The target is a dynein light chain from Opisthokonta.
Target sequence: MAEDLKVVIKSVDMGEEMQSEAIEVTTQAVKQSVQEKDMAAHIKREFDKKYQPTWHCIVGKSFGSYVTHETKHFIYFYIGNLAVLLFKSG
Starting binder sequence: PRRRYVILQTAKVDRDSGEIVEYIGRIYDAATGNQVASMINRPGDIDMDNVEVIERVEEFEAEDLDEIRAAAEAAQRRMEAIVARRFGR

The predicted pose of the binder on its target:
């Protein structure tokens, strides 16, 4: 049985299809990576490829952030006990 | 040009310690309704089942991103003061 990863969306300004893609790509990144920076790199790379540059991603259990972003291109969510911030700017 | 903004603040406060364990600020352009910025602080290692949620809305005017950031920081400090008064002392 695959382990269940609970996803909780905390803040979002993003279309429904893109939200689903963010969750799916993040799930893959978490399963394939050990370090949080590698998860972030994976997510950013996939989003740059699919939705054009420039995306930024932060993955961690604890962090502060202040970001500006393109409208409709921002999501912040938990997957398990990890927080994921993903947004497009620039 | 000077524009009007709204910040929506959500603070989750640990009921036992009175500390803010998660802060989310969302900043909107009032004319368009578009979100333009976000502030997040998550200090880690937190029991999210034992929190009280405090929400606030503030409006402000700003000419540029630096003024928006300054106003957002001031709004966060006001939220922190409210929490300290309500749960601390």
């Amino acid at each position: 049985m695959a382990e269940d990863l609970k996803v909780v969306i905390k803040s979002v300004d993003m279309g429904e299809e893109m939200q689903s893609e963010a969750i799916e790509v993040t799930t893959q990144a978490v399963k394939q990576s050990v370090q949080e920076k590698d998860m972030a790199a994976h997510i950013k790379r996939e989003f740059d490829k699919k939705y054009q540059p420039t995306w930024h991603c932060i993955v961690g259990k604890s962090f502060g952030s202040y970001v500006t972003h393109e409208t409709k291109h921002f999501i912040y969510f938990y997957i398990g006990n990890l927080a994921v911030l993903l947004f497009k700017s620039g | 040009p000077r524009r009007r903004y709204v910040i929506l603040q959500t603070a989750k406060v640990d009921r036992d310690s009175g500390e803010i364990v998660e802060y989310i600020g969302r900043i909107y352009d009032a004319a368009t309704g578009n979100q333009v910025a976000s502030m997040i602080n998550r200090p880690g290692d937190i029991d999210m089942d034992n929190v009280e949620v405090i929400e606030r809305v503030e409006e402000f005017e700003a000419e540029d991103l630096d003024e928006i950031r300054a106003a957002a920081e001031a709004a966060q400090r006001r939220m922190e003061a409210i929490v300290a008064r309500r749960f601390g002392r």
Every rise, fall or unchanged result described here is a computational estimate, and the structures are modelled as well; nothing has been measured.

Let us begin with binder residue I40, in the middle of strand 3. Its backbone pairs with the backbone of the target's S65, while its greasy, branched side chain rests against the target's Y76. The edit is I40→F, which swaps that side chain for a larger aromatic ring. The parent sequence, meaning the best design so far, is here the starting binder. True or false: I40→F would boost the binder's affinity for the target.

Prediction: False; affinity is expected to go down, and the parent sequence stays as it was. The model does not settle on a trustworthy placement for F40, so its new contacts cannot be described. A likely reason is size: the ring is bulkier than isoleucine and may not fit beside Y76.

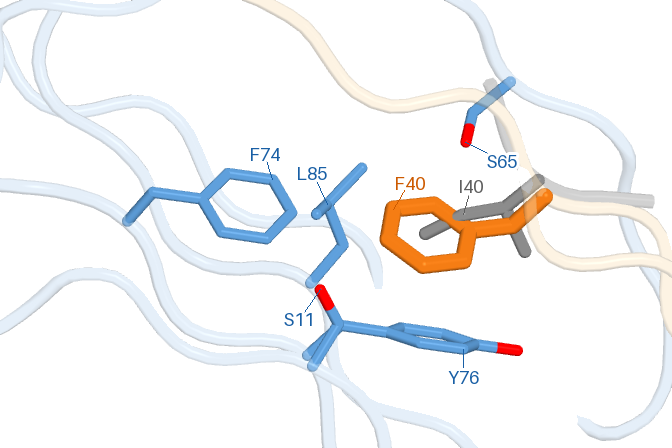
Close-up of I40→F, with the old side chain in gray, the new one in orange and the target's S11, S65, F74, Y76 and L85 in blue. Each close-up shows one of several predicted models, with close polar atoms joined by dashes; only those that persist from model to model count as bonds in the text.

Now move along the same strand to A37, a very small residue that sits against the target's T68. The edit is A37→E, which puts a long, negatively charged side chain there. Characterise the effect of A37→E on binding to the target.

Prediction: Unfavourable; binding is expected to suffer, and the edit is not kept. The position of E37 is uncertain in the model, so there are no new contacts to read. Perhaps a spot filled by a single methyl group has little room for a longer, charged chain.

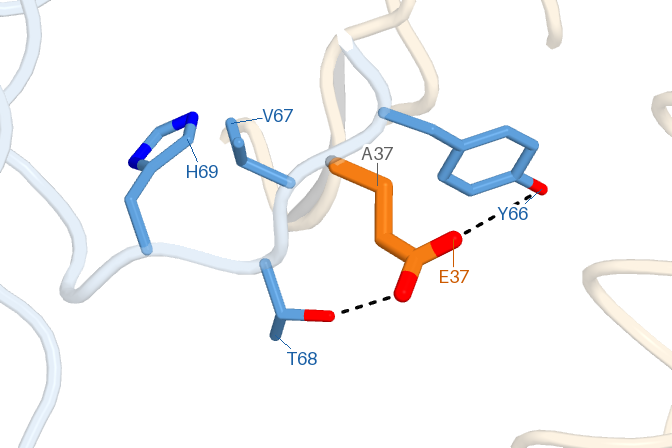
Close-up of A37→E beside the target's Y66, V67, T68 and H69.

What about two edits at once? E22, on strand 2, forms a salt bridge with the target's K10 and a hydrogen bond with its Y78. N34, in a loop, packs against the target's T71. The design combines E22→I + N34→Q: the first edit trades a charge for a greasy side chain, and the second lengthens a polar one. Can you tell me, is this variant better, worse or the same as the parent sequence for binding the target?

Prediction: Worse, so the parent sequence is unchanged. Neither new side chain is placed with confidence. Isoleucine cannot keep a salt bridge with K10, which may well matter, but with two edits made together the loss cannot be assigned to either one.

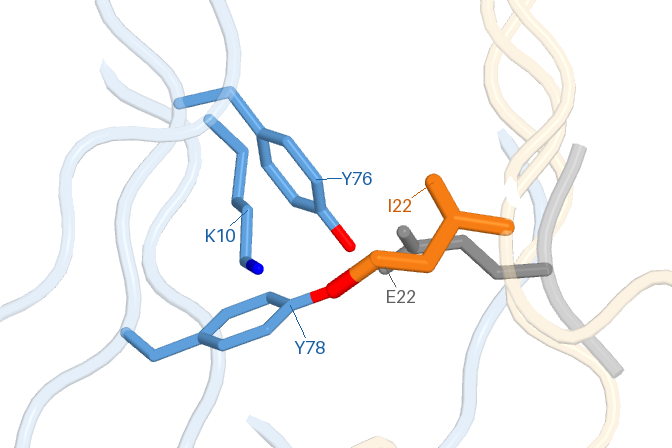
Close-up of E22→I near the target's K10, Y76 and Y78.

The same two positions return with different chemistry: E22→R + N34→F. In the parent sequence, E22 still pairs with the target's K10 and bonds to Y78, and N34 still rests on T71. The edits bring a positive charge to position 22 and an aromatic ring to position 34. True or false: E22→R + N34→F would boost the binder's affinity for the target.

Prediction: False; affinity is expected to go down, and neither edit is carried forward. Once more the model gives no reliable placement for either residue. An arginine near the target's K10 would set like charges against each other, a plausible cost, though the share owed to N34→F remains unknown.

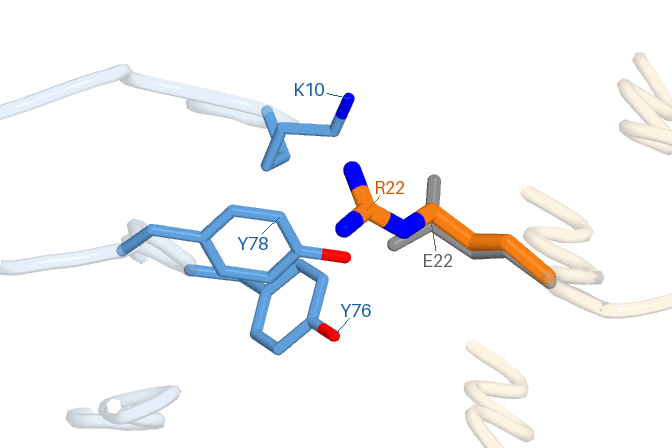
Close-up of E22→R, with the variant laid onto the earlier design's pose, near the target's K10, Y76 and Y78.

Next comes N41, on strand 3, which makes only slight contact with the target's F63 and G64. The edit is N41→Y, replacing a small polar side chain with a large aromatic one that still carries a hydroxyl. Characterise the effect of N41→Y on binding to the target.

Prediction: Favourable; binding is expected to improve, and N41→Y joins the parent sequence. Y41 itself still only grazes F63 and G64. The changes appear among its neighbours: I24 now packs against the target's K10, I40 reaches L85, and R42 bonds to the backbone of N81 while giving up its bond to Y78. The gain may come through these shifts, since the direct contacts of residue 41 do not explain it.

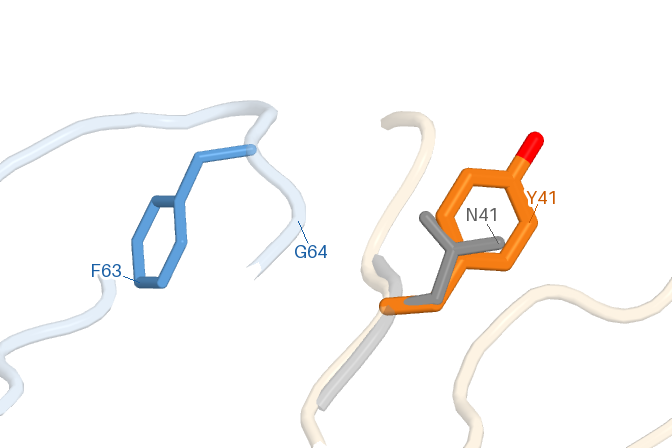
Close-up of N41→Y beside the target's F63 and G64.

Back to E22, with its salt bridge to the target's K10 and its hydrogen bond to Y78. This time there is a single edit, E22→F, which replaces the negative charge with an aromatic ring. Can you tell me, is the E22→F variant better, worse or the same as the parent sequence for binding the target?

Prediction: Worse, and by a large margin; the parent sequence keeps its glutamate. F22 has no dependable placement in the model. Phenylalanine has no charge with which to answer K10, and that is the likeliest reason. Because this edit stands alone, the predicted loss belongs to position 22.

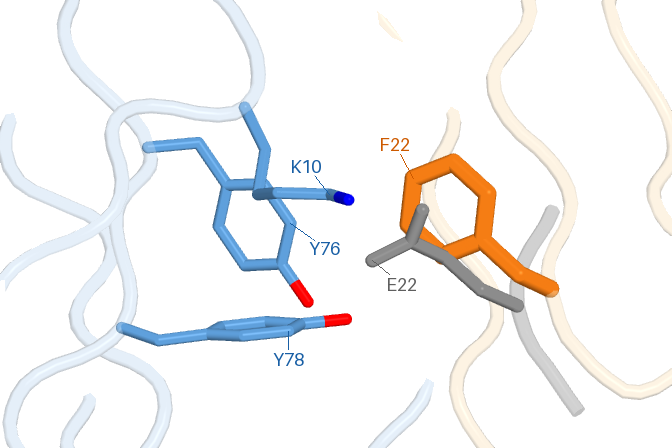
Close-up of E22→F near the target's K10, Y76 and Y78.

Consider P43, in the loop just after strand 3. Its backbone forms a hydrogen bond with the target's S62. The edit is P43→S, exchanging a rigid ring for a small, polar and more flexible residue. True or false: P43→S would boost the binder's affinity for the target.

Prediction: False; affinity is expected to stay about level, and the edit is not adopted. S43 lies lightly against the target's K61 and S62 without the earlier backbone bond, and I40 no longer packs against L85. The contacts alone would suggest a small loss, so they do not explain why the result holds steady.

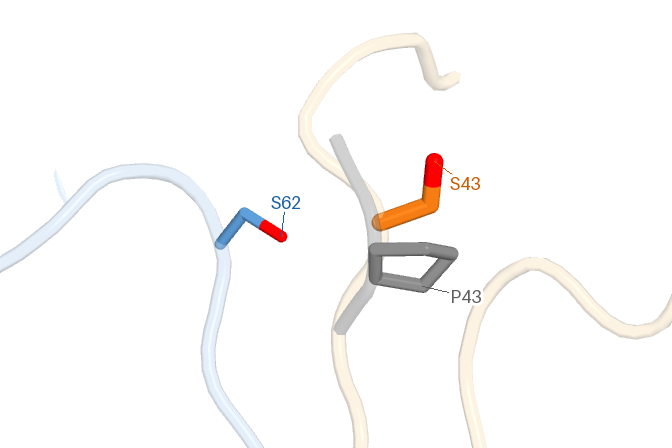
Close-up of P43→S beside the target's S62.

Now for the helix. I68 makes slight contact with the target's Y66. The edit is I68→M, which keeps the side chain greasy but makes it longer and more flexible. Characterise the effect of I68→M on binding to the target.

Prediction: Favourable; binding is expected to improve, and M68 enters the parent sequence. The new side chain still touches Y66 lightly and now brushes T68 too. Its extra length and flexibility may help it reach both, though the contacts remain slight.

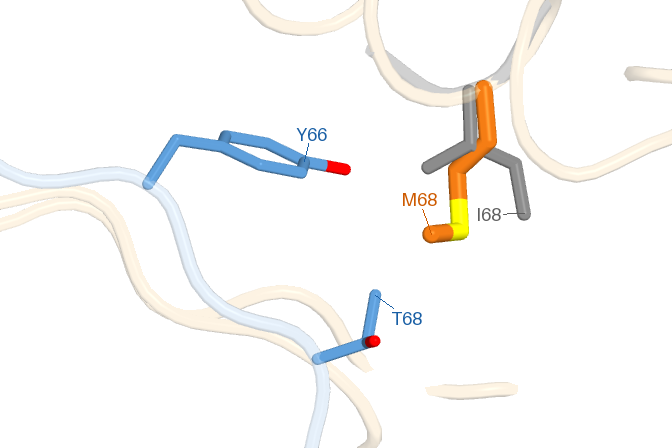
Close-up of I68→M beside the target's Y66 and T68.

Look at Q35, in the loop before strand 3. It packs on the target's D13 and H69, and it also hydrogen-bonds to H69. The edit is Q35→R, making the side chain longer and positively charged. Can you tell me, is the Q35→R variant better, worse or the same as the parent sequence for binding the target?

Prediction: Worse; glutamine stays. Yet the modelled contacts look richer: R35 still packs on D13 and H69, adds F74, and bonds to S11, while the binder's S38 gains a bond to H69. What disappears is residue 35's own bond to H69. The contacts do not account for the result, which is a useful warning against judging a design by how many it makes.

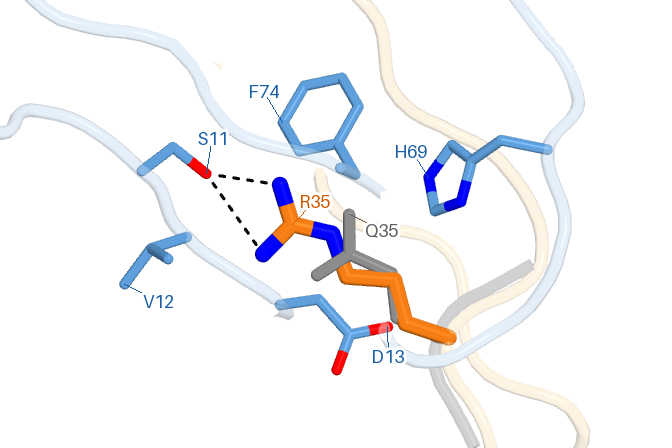
Close-up of Q35→R near the target's S11, V12, D13, H69 and F74.

M39, on strand 3, lays its long, flexible side chain against the target's Y66. The edit is M39→F, which keeps the greasy character but introduces a rigid ring. True or false: M39→F would boost the binder's affinity for the target.

Prediction: False; affinity is expected to go down sharply, and M39 remains. The model offers no firm placement for F39. One possible reason is shape: a flat, stiff ring cannot adapt to its surroundings as methionine can.

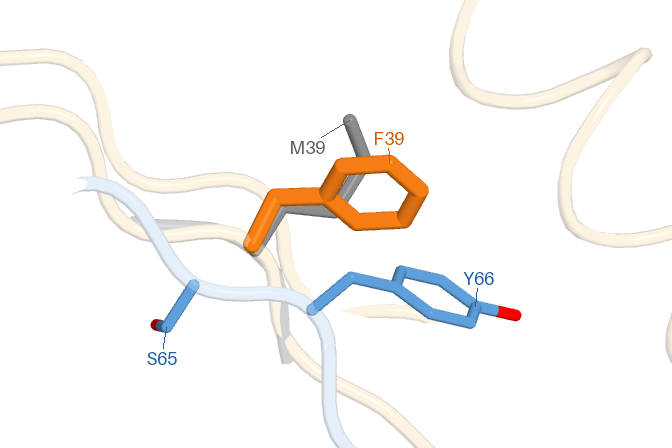
Close-up of M39→F beside the target's S65 and Y66.

Here is E22 again, still paired with the target's K10 and bonded to Y78. The edit is E22→S, which leaves a side chain that is polar but short and uncharged. Characterise the effect of E22→S on binding to the target.

Prediction: Unfavourable; binding is expected to suffer badly, and the glutamate is retained. S22 is not placed reliably. Serine can form hydrogen bonds but cannot supply a negative charge for K10, so polarity alone is probably not enough here.

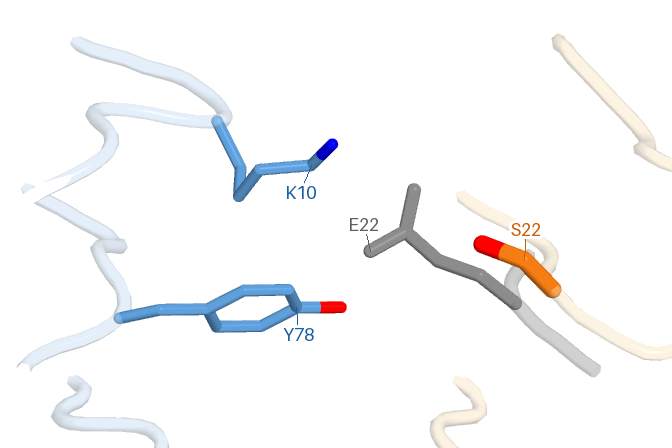
Close-up of E22→S near the target's K10 and Y78.

Return to the helix, to R69, whose long, positively charged side chain packs against the target's Y66. The edit is R69→V, giving a short, greasy, uncharged side chain. Can you tell me, is the R69→V variant better, worse or the same as the parent sequence for binding the target?

Prediction: Worse, by a large margin; the arginine stays. V69 still packs on Y66, so the listed contact survives and cannot explain the size of the drop. Lost length or lost charge may be responsible, but the model does not separate the two.

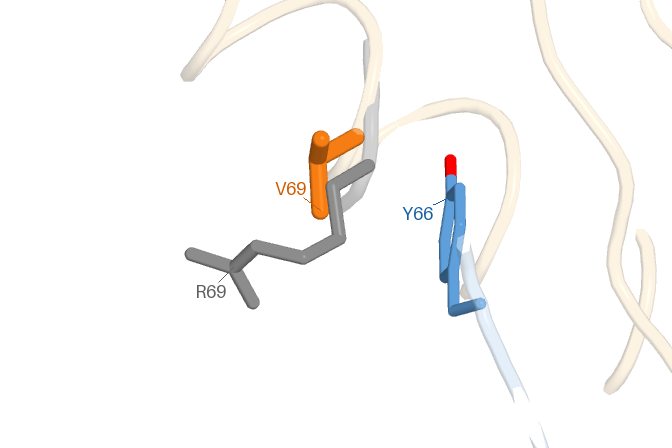
Close-up of R69→V beside the target's Y66.

Two edits on strand 3 now come together: I40→F + R42→K. I40 pairs with the backbone of the target's S65 and packs on Y76 and L85. R42 is busier: its side chain bonds to the backbone of K61 and N81 and packs on Y78 and A83, while its own backbone bonds to S62 and F63. Lysine keeps the positive charge but has a different shape. True or false: I40→F + R42→K would boost the binder's affinity for the target.

Prediction: False; affinity is expected to go down sharply, and both original residues remain. Neither F40 nor K42 has a trustworthy placement. I40→F is also unfavourable by itself in the starting binder, so it may contribute here; R42→K is not isolated, so its share stays open.

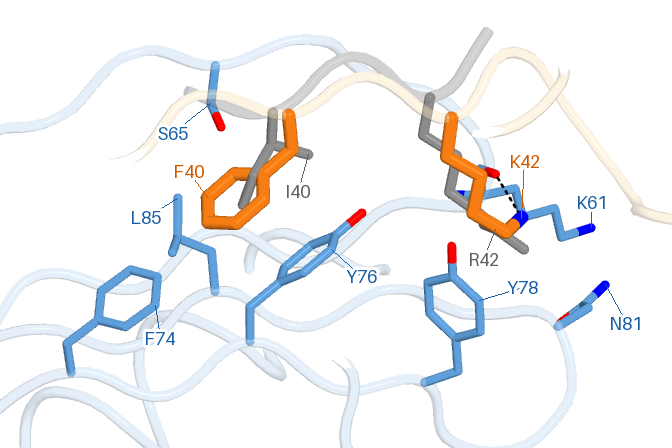
Close-up of I40→F + R42→K near the target's K61, S65, F74, Y76, Y78, N81 and L85.

K12, on strand 1, holds its positive charge close to that of the target's K10. The edit is K12→L, which removes the charge and leaves a greasy side chain. Characterise the effect of K12→L on binding to the target.

Prediction: Favourable; binding is expected to improve, and L12 joins the parent sequence. L12 touches K10 only lightly. Elsewhere, E22 now packs on the target's Y76 and bonds to it, while R42 loses its bond to the backbone of N81. Relief from two like charges is the likely reason.

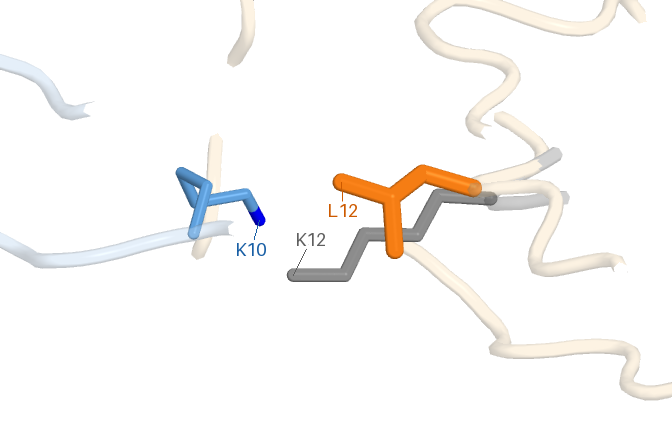
Close-up of K12→L beside the target's K10.

V57, on strand 4, has no steady contact with the target. The edit is V57→R, which replaces a small greasy side chain with a long, charged one. Can you tell me, is the V57→R variant better, worse or the same as the parent sequence for binding the target?

Prediction: About the same, and the edit is not adopted. R57 has no steady contact with the target either, which fits a position that takes little part in the interface.

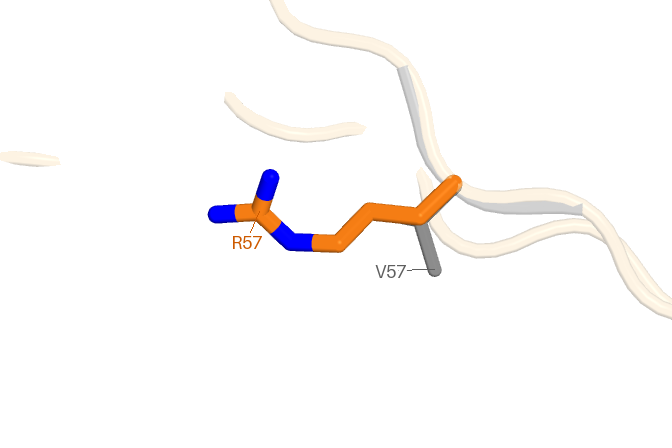
Close-up of V57→R, where no target residue lies close enough to be drawn.

Now take a pair, R26→P + P43→S. R26, on strand 2, only skims the target's S11 and V12. P43, in the loop after strand 3, has its backbone bonded to S62. The first edit removes a charge and brings in a rigid ring; the second gives up a rigid ring for a small polar side chain. True or false: R26→P + P43→S would boost the binder's affinity for the target.

Prediction: True; affinity is expected to go up, and both edits are kept. P26 has no steady contact, and S43 sits lightly by K61 and S62. Elsewhere, A37 now also packs on Y66, I40 adds a backbone bond to S65 but leaves L85, and the backbone of G44 pairs with that of K61. P43→S is neutral in an earlier parent sequence, so the gain may depend on R26→P or on the pair; the contacts do not decide which.

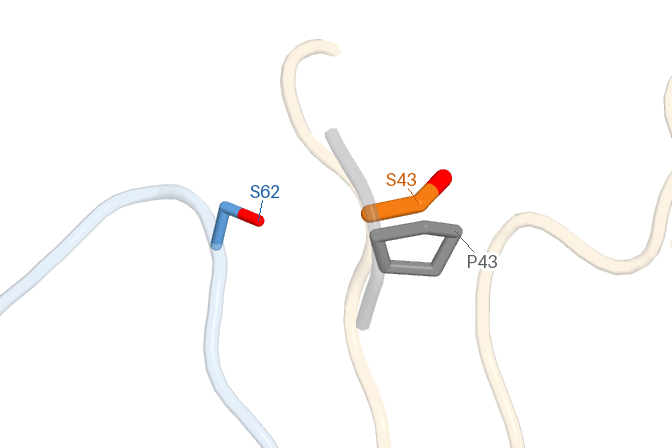
Close-up of P43→S beside the target's S62.

This last design is the overall best, predicted to bind far better than the starting binder. It carries N41→Y, I68→M, K12→L, R26→P and P43→S.
Final binder sequence: PRRRYVILQTALVDRDSGEIVEYIGPIYDAATGNQVASMIYRSGDIDMDNVEVIERVEEFEAEDLDEMRAAAEAAQRRMEAIVARRFGR

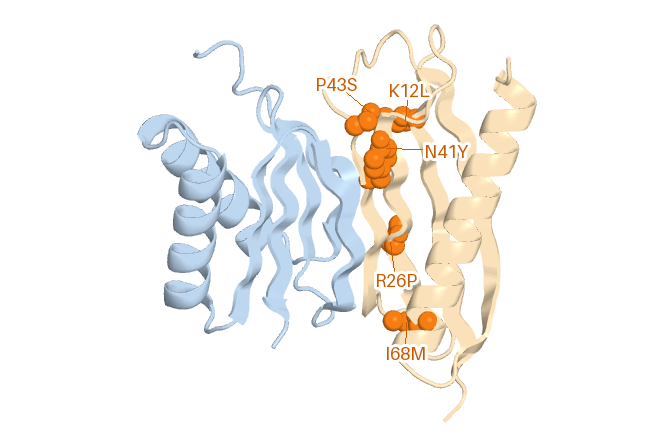
The whole final complex, with the target in pale blue, the binder in pale orange and the side chains that differ from the starting binder shown as orange spheres.

So what does this target want from a binder? The predictions favor a strand, binder residues 36 to 42, that pairs backbone to backbone with the target's F63, S65, V67 and H69. Along it, they favor keeping A37 small, M39 flexible and greasy, and I40 branched rather than aromatic. R42 makes many modelled contacts and looks worth keeping, though its only test is tied to I40→F.

Position 22 appears to need a negative charge to meet the target's K10. Greasy, aromatic, short polar and positive replacements are all predicted to be worse, although the isoleucine and arginine versions also carry a change at N34. N34 itself is therefore unresolved. The same K10 argues against a positive charge at position 12, where leucine is favored.

Elsewhere, the predictions favor glutamine at 35 and arginine at 69, even though the contacts do not fully say why. Methionine at 68 and tyrosine at 41 are also favored, with only light touches of their own. Position 57 appears indifferent to the one edit tried, and the predicted benefit at 26 and 43 is best treated as belonging to the pair. Above all, the predictions advise against giving up the charge at 22 or forcing aromatic rings into positions 39 and 40, and they show that a longer list of contacts need not mean stronger predicted binding.